Biochemist: The target is a DUF2622 domain-containing protein from Xenorhabdus: MASYLIRVELYGTGSDGYEKLHKRMTANQFSQSIRFPNGKWHRLPSGTYIGSSSMESIELAEKIRSMATPFSNKDPSIFVCTYSNWSASLYPEKQHTESGSGE

The starting minibinder is: NKAELRAMMRKLKMIQMKIDMVQAGQATKFQYLKQQVEQNGTEESKKALKDYNRFSENVNLVLYKIEDKAFARMKKARAAQ

In silico complex, binder last:
């Protein structure tokens, strides 16, 4: 089990394609928000997700590519990396209590 | 031909509907398991959530590979038109 950062860029789609992507990412326990040390959730940049997986990074990247392909006019761009330490400057979620993997 | 393309599109839509149904069921199960961890906090409840997460990861991978193949076939047929 490792912590992953995932960045996905879809091409030739509007907000509808990204909405479908977000639904699938959430269904796979990946969140657009990260919990800061103070306990508050903050929104990751567009198309950026975090979560945990027991898959190796190459396998996870292929899974994400496969699930995102129908929402992109050309092959989507996928970047996957493990993380153990992070720092960020992000906008907080307003009244956010439901995002994330439950870290 | 157009009839074959329509059949491929129908099959793709059926696959996507199945994915949606499976993921809706997964969401319900995750909600329950997460609630059990928050309420009870036992090693058994934590293991159940972890095991289900691994199981659902594998199920979703298979479903997305099936969809990917169907989508690729449809795109190839559409381009040949």
């Amino acid at each position: 089990m490792a912590s992953y950062l995932i960045r996905v860029e879809l091409y030739g789609t509007g907000s509808d394609g990204y909405e479908k992507l977000h639904k699938r990412m959430t269904a796979n326990q990946f969140s657009q928000s990260i919990r800061f040390p103070n306990g508050k959730w903050h929104r990751l940049p567009s198309g950026t997700y975090i979560g945990s997986s027991s898959m190796e990074s190459i396998e996870l990247a292929e899974k994400i590519r496969s699930m995102a392909t129908p929402f992109s006019n050309k092959d989507p761009s996928i970047f996957v990396c493990t993380y153990s330490n992070w720092s960020a400057s992000l906008y907080p979620e307003k009244q956010h209590t439901e995002s994330g993997s439950g870290e | 031909n157009k009839a074959e393309l329509r059949a491929m599109m129908r099959k793709l839509k059926m696959i996507q509907m199945k994915i949606d149904m499976v993921q809706a069921g997964q969401a319900t199960k995750f909600q329950y398991l997460k609630q059990q961890v928050e309420q009870n906090g036992t090693e058994e409840s934590k293991k159940a959530l972890k095991d289900y997460n691994r199981f659902s990861e594998n199920v979703n991978l298979v479903l997305y590979k099936i969809e990917d193949k169907a989508f690729a076939r449809m795109k190839k047929a559409r381009a040949a038109q």

Structural biologist: None of these binders has been made or tested, so all structures and outcomes are computed predictions.

Biochemist: Does Ala77→Val in the binder improve binding to the target?

Structural biologist: Ala77, on helix 2, has no steady contact with the target. The prediction is a large regression. Valine makes no steady contact either, so the contacts don't explain it, though its branched side chain may suit the helix less well.

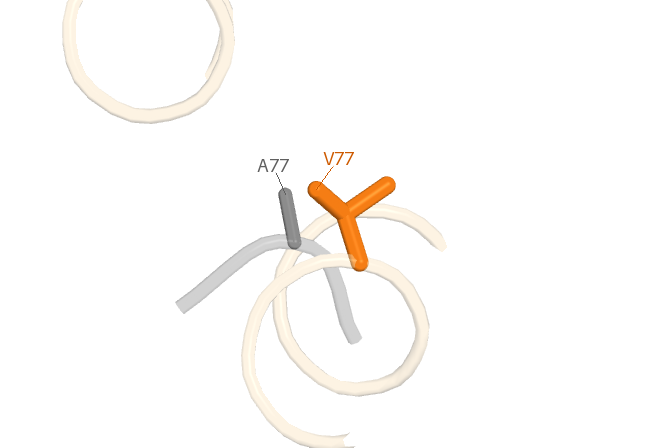
Ala77→Val, with the old side chain gray and the new one orange; target residues, blue in close-ups, are too distant to appear here. Each close-up shows one of several predicted models, with close polar atoms joined by dashes; the text goes by what most predictions agree on, which may be fewer bonds.

Biochemist: Might Lys34→Arg be expected to bind more poorly?

Structural biologist: Lys34, on helix 1, hydrogen-bonds to the target's Gln29. Much poorer binding is expected, and the variant cannot be placed confidently on the target. Keeping the positive charge is apparently not enough.

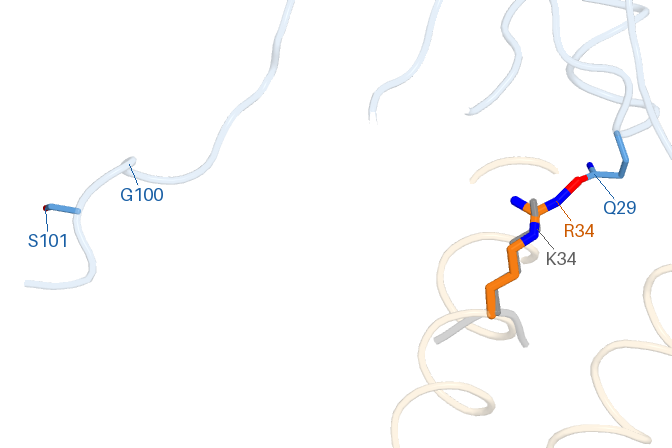
Lys34→Arg, with target residues Gln29, Gly100 and Ser101.

Biochemist: How would you categorise Phe30→Asn: affinity-enhancing, reducing or neutral?

Structural biologist: Phe30, a helical turn from Lys34, rests against the same target residue, Gln29. The change is predicted to be strongly affinity-reducing. No reliable binding arrangement emerges, perhaps because a small polar amide cannot replace the ring's broad packing surface.

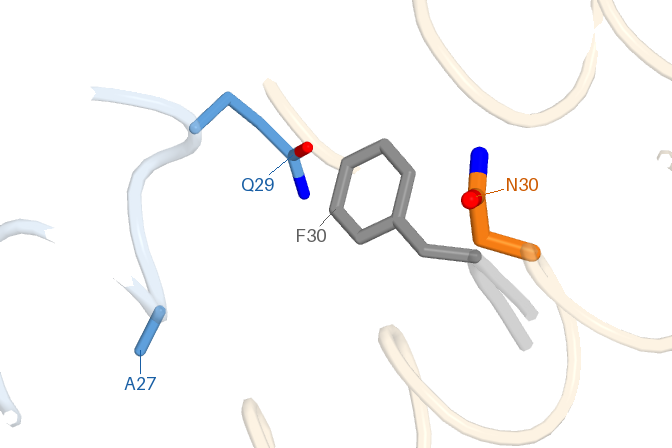
Phe30→Asn, with target residues Ala27 and Gln29.

Biochemist: Does Tyr64→Phe enhance binding?

Structural biologist: Tyr64, on helix 2, lies against the target's Arg24, Lys63 and Met67 and hydrogen-bonds to its Asn28. Modelled binding falls sharply. Phenylalanine still touches Arg24 and Met67, but loses Lys63 and the hydrogen bond. Only the hydroxyl has been removed, which suggests it helps anchor the ring.

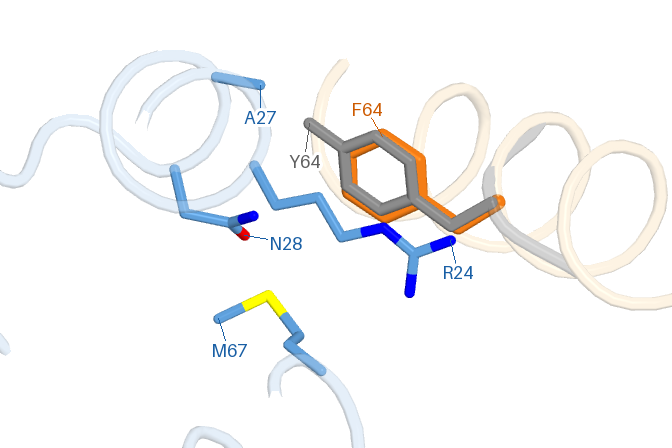
Tyr64→Phe, with the old binder overlaid on the new pose beside target Arg24, Ala27, Asn28 and Met67.

Biochemist: Is Phe71→Arg an improvement?

Structural biologist: Phe71, further along helix 2, packs against the target's Thr69 and Pro70. A large regression is predicted. Arginine touches the same residues, so the contacts offer no explanation. A positive charge may be unwelcome near the target's Lys20 and Arg24.

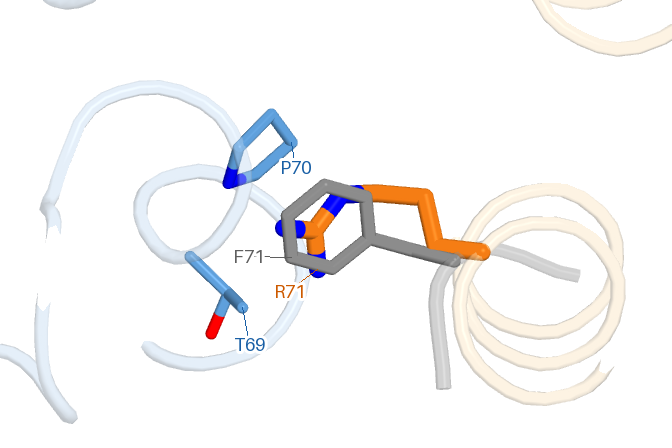
Phe71→Arg, with target residues Thr69 and Pro70.

Biochemist: Should we expect weaker binding from Asp20→Glu?

Structural biologist: Asp20, on helix 1, has no consistent partner in the starting design. Binding should be similar. The longer glutamate forms a salt bridge with target Lys23, while binder Asn60 stops packing against target Asn28. The gain and loss may cancel, and the change is not kept.

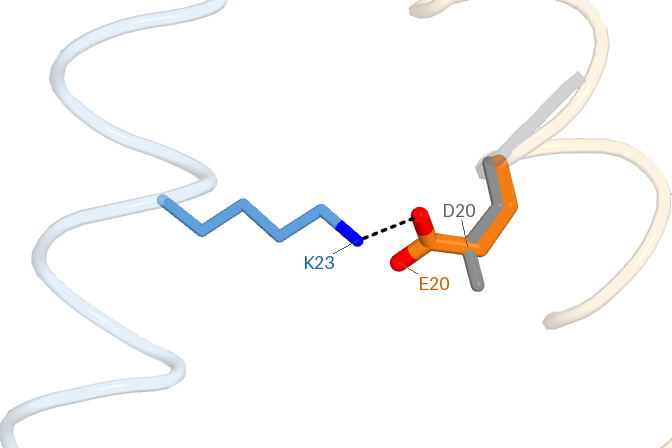
Asp20→Glu, with target residue Lys23.

Biochemist: Does Gln23→Asp raise affinity, lower it or leave it alone?

Structural biologist: Gln23, on helix 1, sits against the target's Ala27. Predicted affinity drops steeply. Aspartate keeps that contact, leaving the cause unclear, although a charge beside alanine's methyl group could be costly to shield from water.

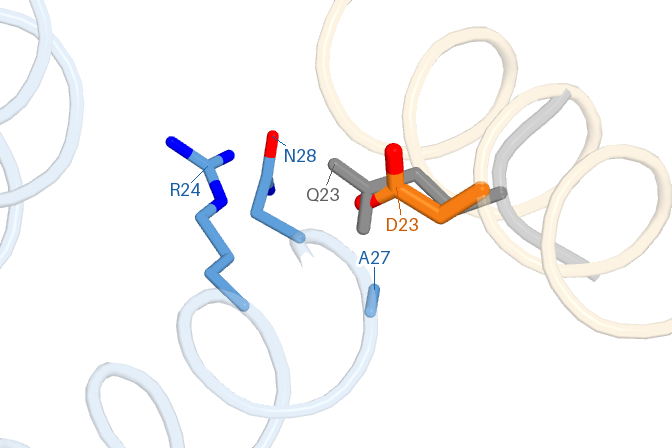
Gln23→Asp, with target residues Arg24, Ala27 and Asn28.

Biochemist: Lys34→Tyr replaces the lysine that bonds to target Gln29. Does it enhance binding?

Structural biologist: No, it greatly reduces predicted binding, and the binder has no dependable placement. Since arginine also fares badly, this site may need lysine's slim chain and compact charged tip.

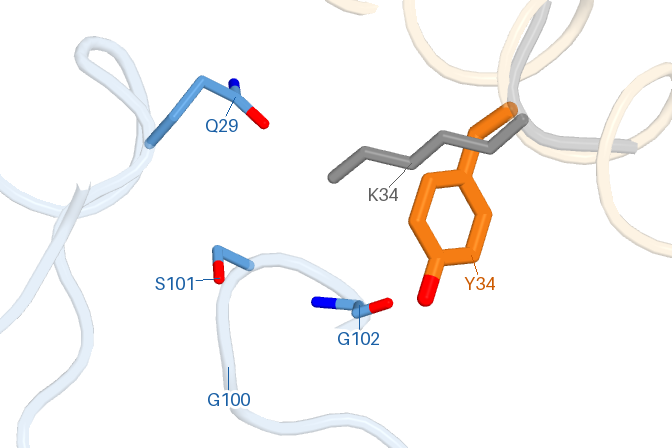
Lys34→Tyr, overlaid on the earlier pose beside target Gln29, Gly100, Ser101 and Gly102.

Biochemist: Does Glu67→Lys represent an improvement?

Structural biologist: Glu67, on helix 2, forms a salt bridge with the target's Arg24 and touches its Pro70. The computed result is a large regression, with no trustworthy model of the complex. Reversing the charge probably turns attraction to Arg24 into repulsion.

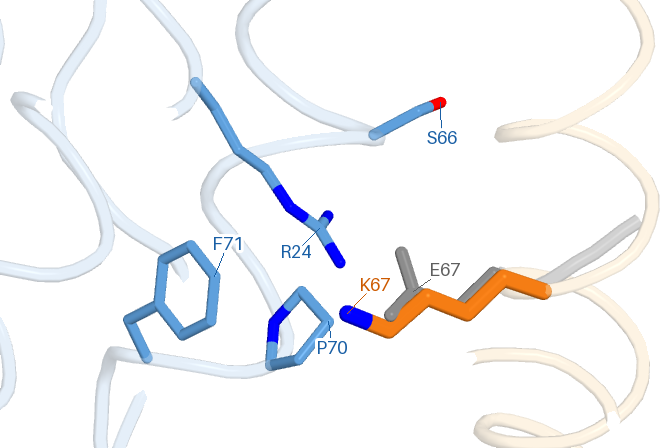
Glu67→Lys, overlaid on the earlier pose beside target Arg24, Ser66, Pro70 and Phe71.

Biochemist: Might Glu57→Asp bind more poorly?

Structural biologist: Glu57, on helix 2, hydrogen-bonds to the target's Ser53 and Ser54 and also packs against Ser53. Poorer binding is expected. Aspartate instead touches target Met55 and pairs with target Lys63, while binder Asn60 loses its packing on target Asn28. The shorter chain seems to give up more than its new salt bridge repays.

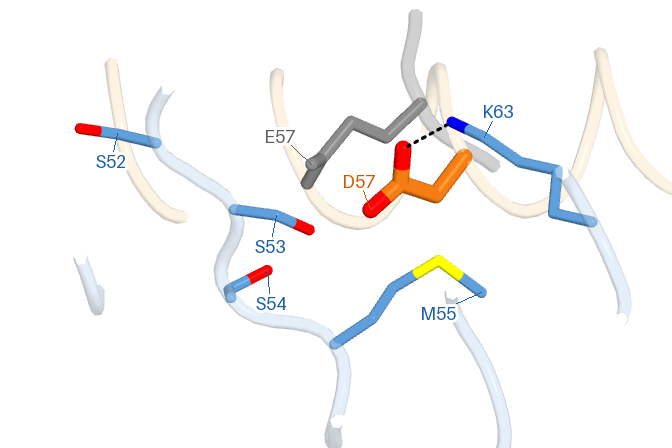
Glu57→Asp, with target residues Ser52, Ser53, Ser54, Met55 and Lys63.

Biochemist: Glu67→Val replaces the glutamate that meets target Arg24 and Pro70. How would you categorise it?

Structural biologist: As strongly affinity-reducing in the prediction, with the binder's position left uncertain. Valine is neutral, so repulsion cannot account for both results here. Losing the salt bridge is a plausible common cause. The starting sequence remains the best design so far.

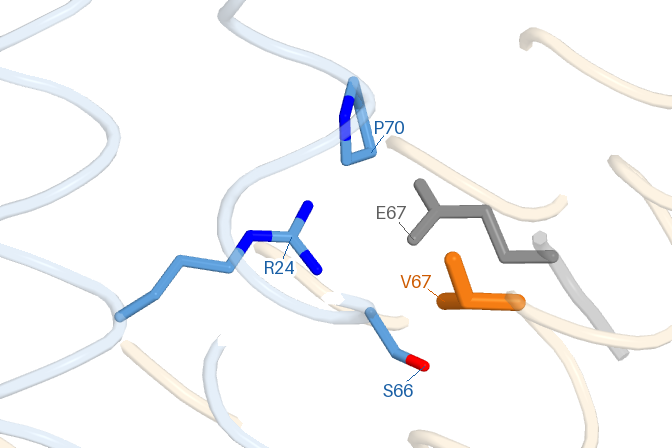
Glu67→Val, with target residues Arg24, Ser66 and Pro70.

Biochemist: Does Asn53→Gln enhance binding?

Structural biologist: Asn53, on helix 2, only grazes the target's Met1, Gln29 and Ser52. The change enhances predicted binding and is carried forward. Glutamine packs against Met1 and hydrogen-bonds to the backbone of Ser52, in a target strand. Its extra methylene probably brings the amide within reach.

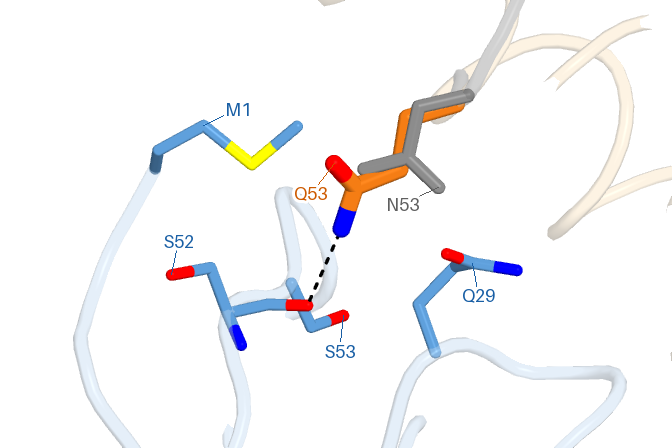
Asn53→Gln, with target residues Met1, Gln29, Ser52 and Ser53.

Biochemist: On that design, Phe71→Glu replaces the ring lying against target Thr69 and Pro70. Is it an improvement?

Structural biologist: Yes, a predicted improvement, and it is kept. Glutamate forms a salt bridge with target Lys20. Given the arginine result, this region appears to prefer a negative partner.

The binder also shifts. Its Lys50 now touches target Ser54, its Arg54 pairs with target Glu59, and its Glu57 leaves target Ser53 for Met55. Its Gln53 loses contact with target Met1. Some of the benefit may come from this rearrangement.

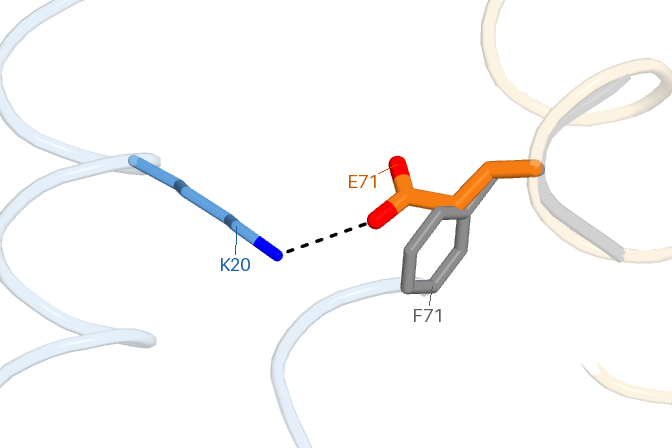
Phe71→Glu, with the old binder overlaid on the new pose beside target Lys20.

Biochemist: Glu57 now rests on target Met55. Might Glu57→Arg weaken binding?

Structural biologist: Yes, far poorer binding is expected. The binder adopts a different pose, with arginine touching the target's Thr69 and Pro70 and hydrogen-bonding to the Thr69 backbone. A bulky positive group may fit badly at the previous site, near target Lys63.

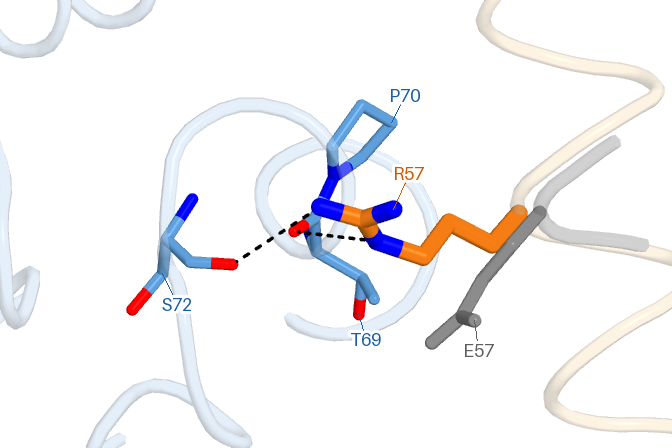
Glu57→Arg, with the old binder overlaid on the new pose beside target Thr69, Pro70 and Ser72.

Biochemist: Take Glu57→Met, at that same contact with target Met55. Is it enhancing, reducing or neutral?

Structural biologist: It is computed to be affinity-enhancing, and joins Gln53 and Glu71 in the best design so far. Methionine nestles against the target's Met55, Leu60, Lys63 and Met67. Binder Gln53 also gains a hydrogen bond to target Ser53 and packs against both that serine and Met55. A long, flexible, nonpolar chain probably suits this largely hydrophobic patch better than any of the charged ones tried.

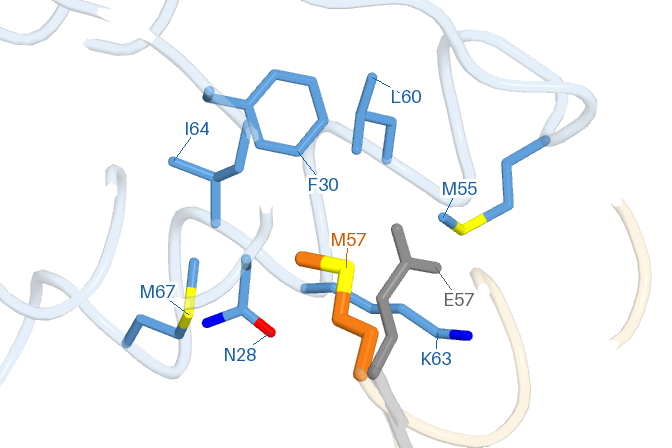
Glu57→Met, with target residues including Met55, Leu60, Lys63 and Met67.

Biochemist: Does adding Gln23→Trp, where the binder meets target Ala27, enhance binding?

Structural biologist: No, modelled binding is much reduced. Tryptophan finds no steady partner. New packing appears elsewhere, against the target's Met1, Phe30 and Met55, but binder Gln53 loses target Ser53. The salt bridge that binder Asp20 by now makes with target Lys23 also breaks. With aspartate faring badly too, the site may favor a neutral side chain of moderate size.

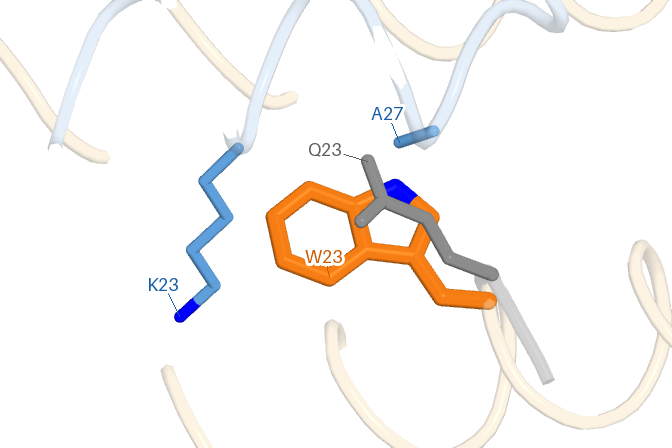
Gln23→Trp, with target residues Lys23 and Ala27.

Biochemist: Does Tyr64→Ser improve on the best design so far?

Structural biologist: At this step, Tyr64 packs against the target's Arg24 and Met67 and still bonds to its Asn28. A regression is predicted. Serine touches and hydrogen-bonds to Arg24 but loses the other partners. Binder Lys34 gives up its bond to target Gln29 and lies against the target's Met1 and Ser52, while binder Val37 also reaches Met1. Serine seems too short to span tyrosine's site.

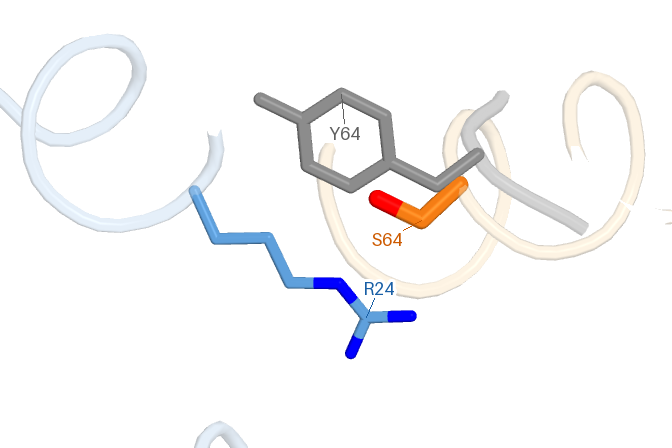
Tyr64→Ser, with the old binder overlaid on the new pose beside target Arg24.

Biochemist: Might Tyr64→Arg, at those contacts with target Arg24, Asn28 and Met67, bind more poorly?

Structural biologist: Yes, much weaker binding is expected, and no convincing bound arrangement emerges. Arginine removes the ring and hydroxyl and would put a positive charge near the target's Arg24 and Lys63, which may compound the loss.

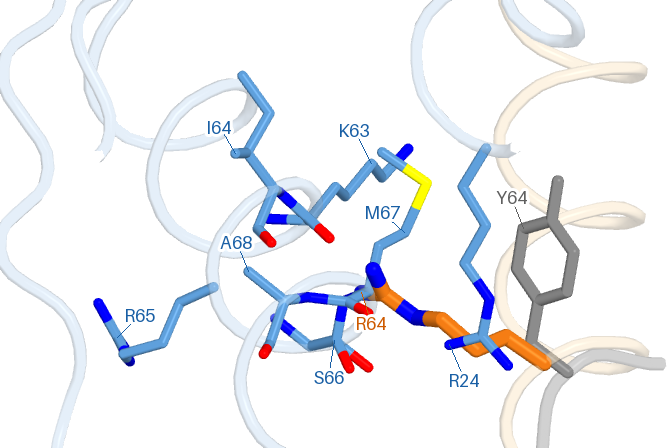
Tyr64→Arg, overlaid on the earlier pose beside target residues including Arg24, Lys63 and Met67.

Biochemist: Which design is best overall?

Structural biologist: The one carrying Asn53→Gln + Glu57→Met + Phe71→Glu. It is predicted to bind far better than the start, with a confidently modelled interface. Its sequence is: NKAELRAMMRKLKMIQMKIDMVQAGQATKFQYLKQQVEQNGTEESKKALKDYQRFSMNVNLVLYKIEDKAEARMKKARAAQ

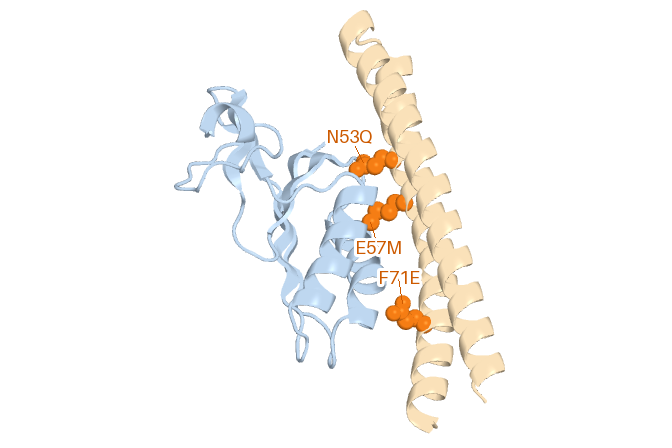
The final complex, with the target pale blue, the binder pale orange and the side chains that differ from the start as orange spheres.

Biochemist: What does this target want from a binder?

Structural biologist: The predictions favor an interface carried mainly by binder helix 2. Position 53 suits an amide long enough to reach the target strand at Ser52 and Ser53. Position 57 suits a flexible nonpolar chain against the target's Met55, Leu60 and Met67. Position 64 does best with tyrosine, whose ring packs while its hydroxyl can bond to target Asn28. Acidic residues at 67 and 71 complement the target's Arg24 and Lys20. On helix 1, the predictions favor keeping Gln23 against target Ala27, and Phe30 and Lys34 against target Gln29.

They disfavor positive charges at binder positions 57, 64, 67 and 71, and valine in place of Ala77. They also argue against assuming that a similar side chain is safe: arginine for Lys34 and phenylalanine for Tyr64 both bring large predicted losses.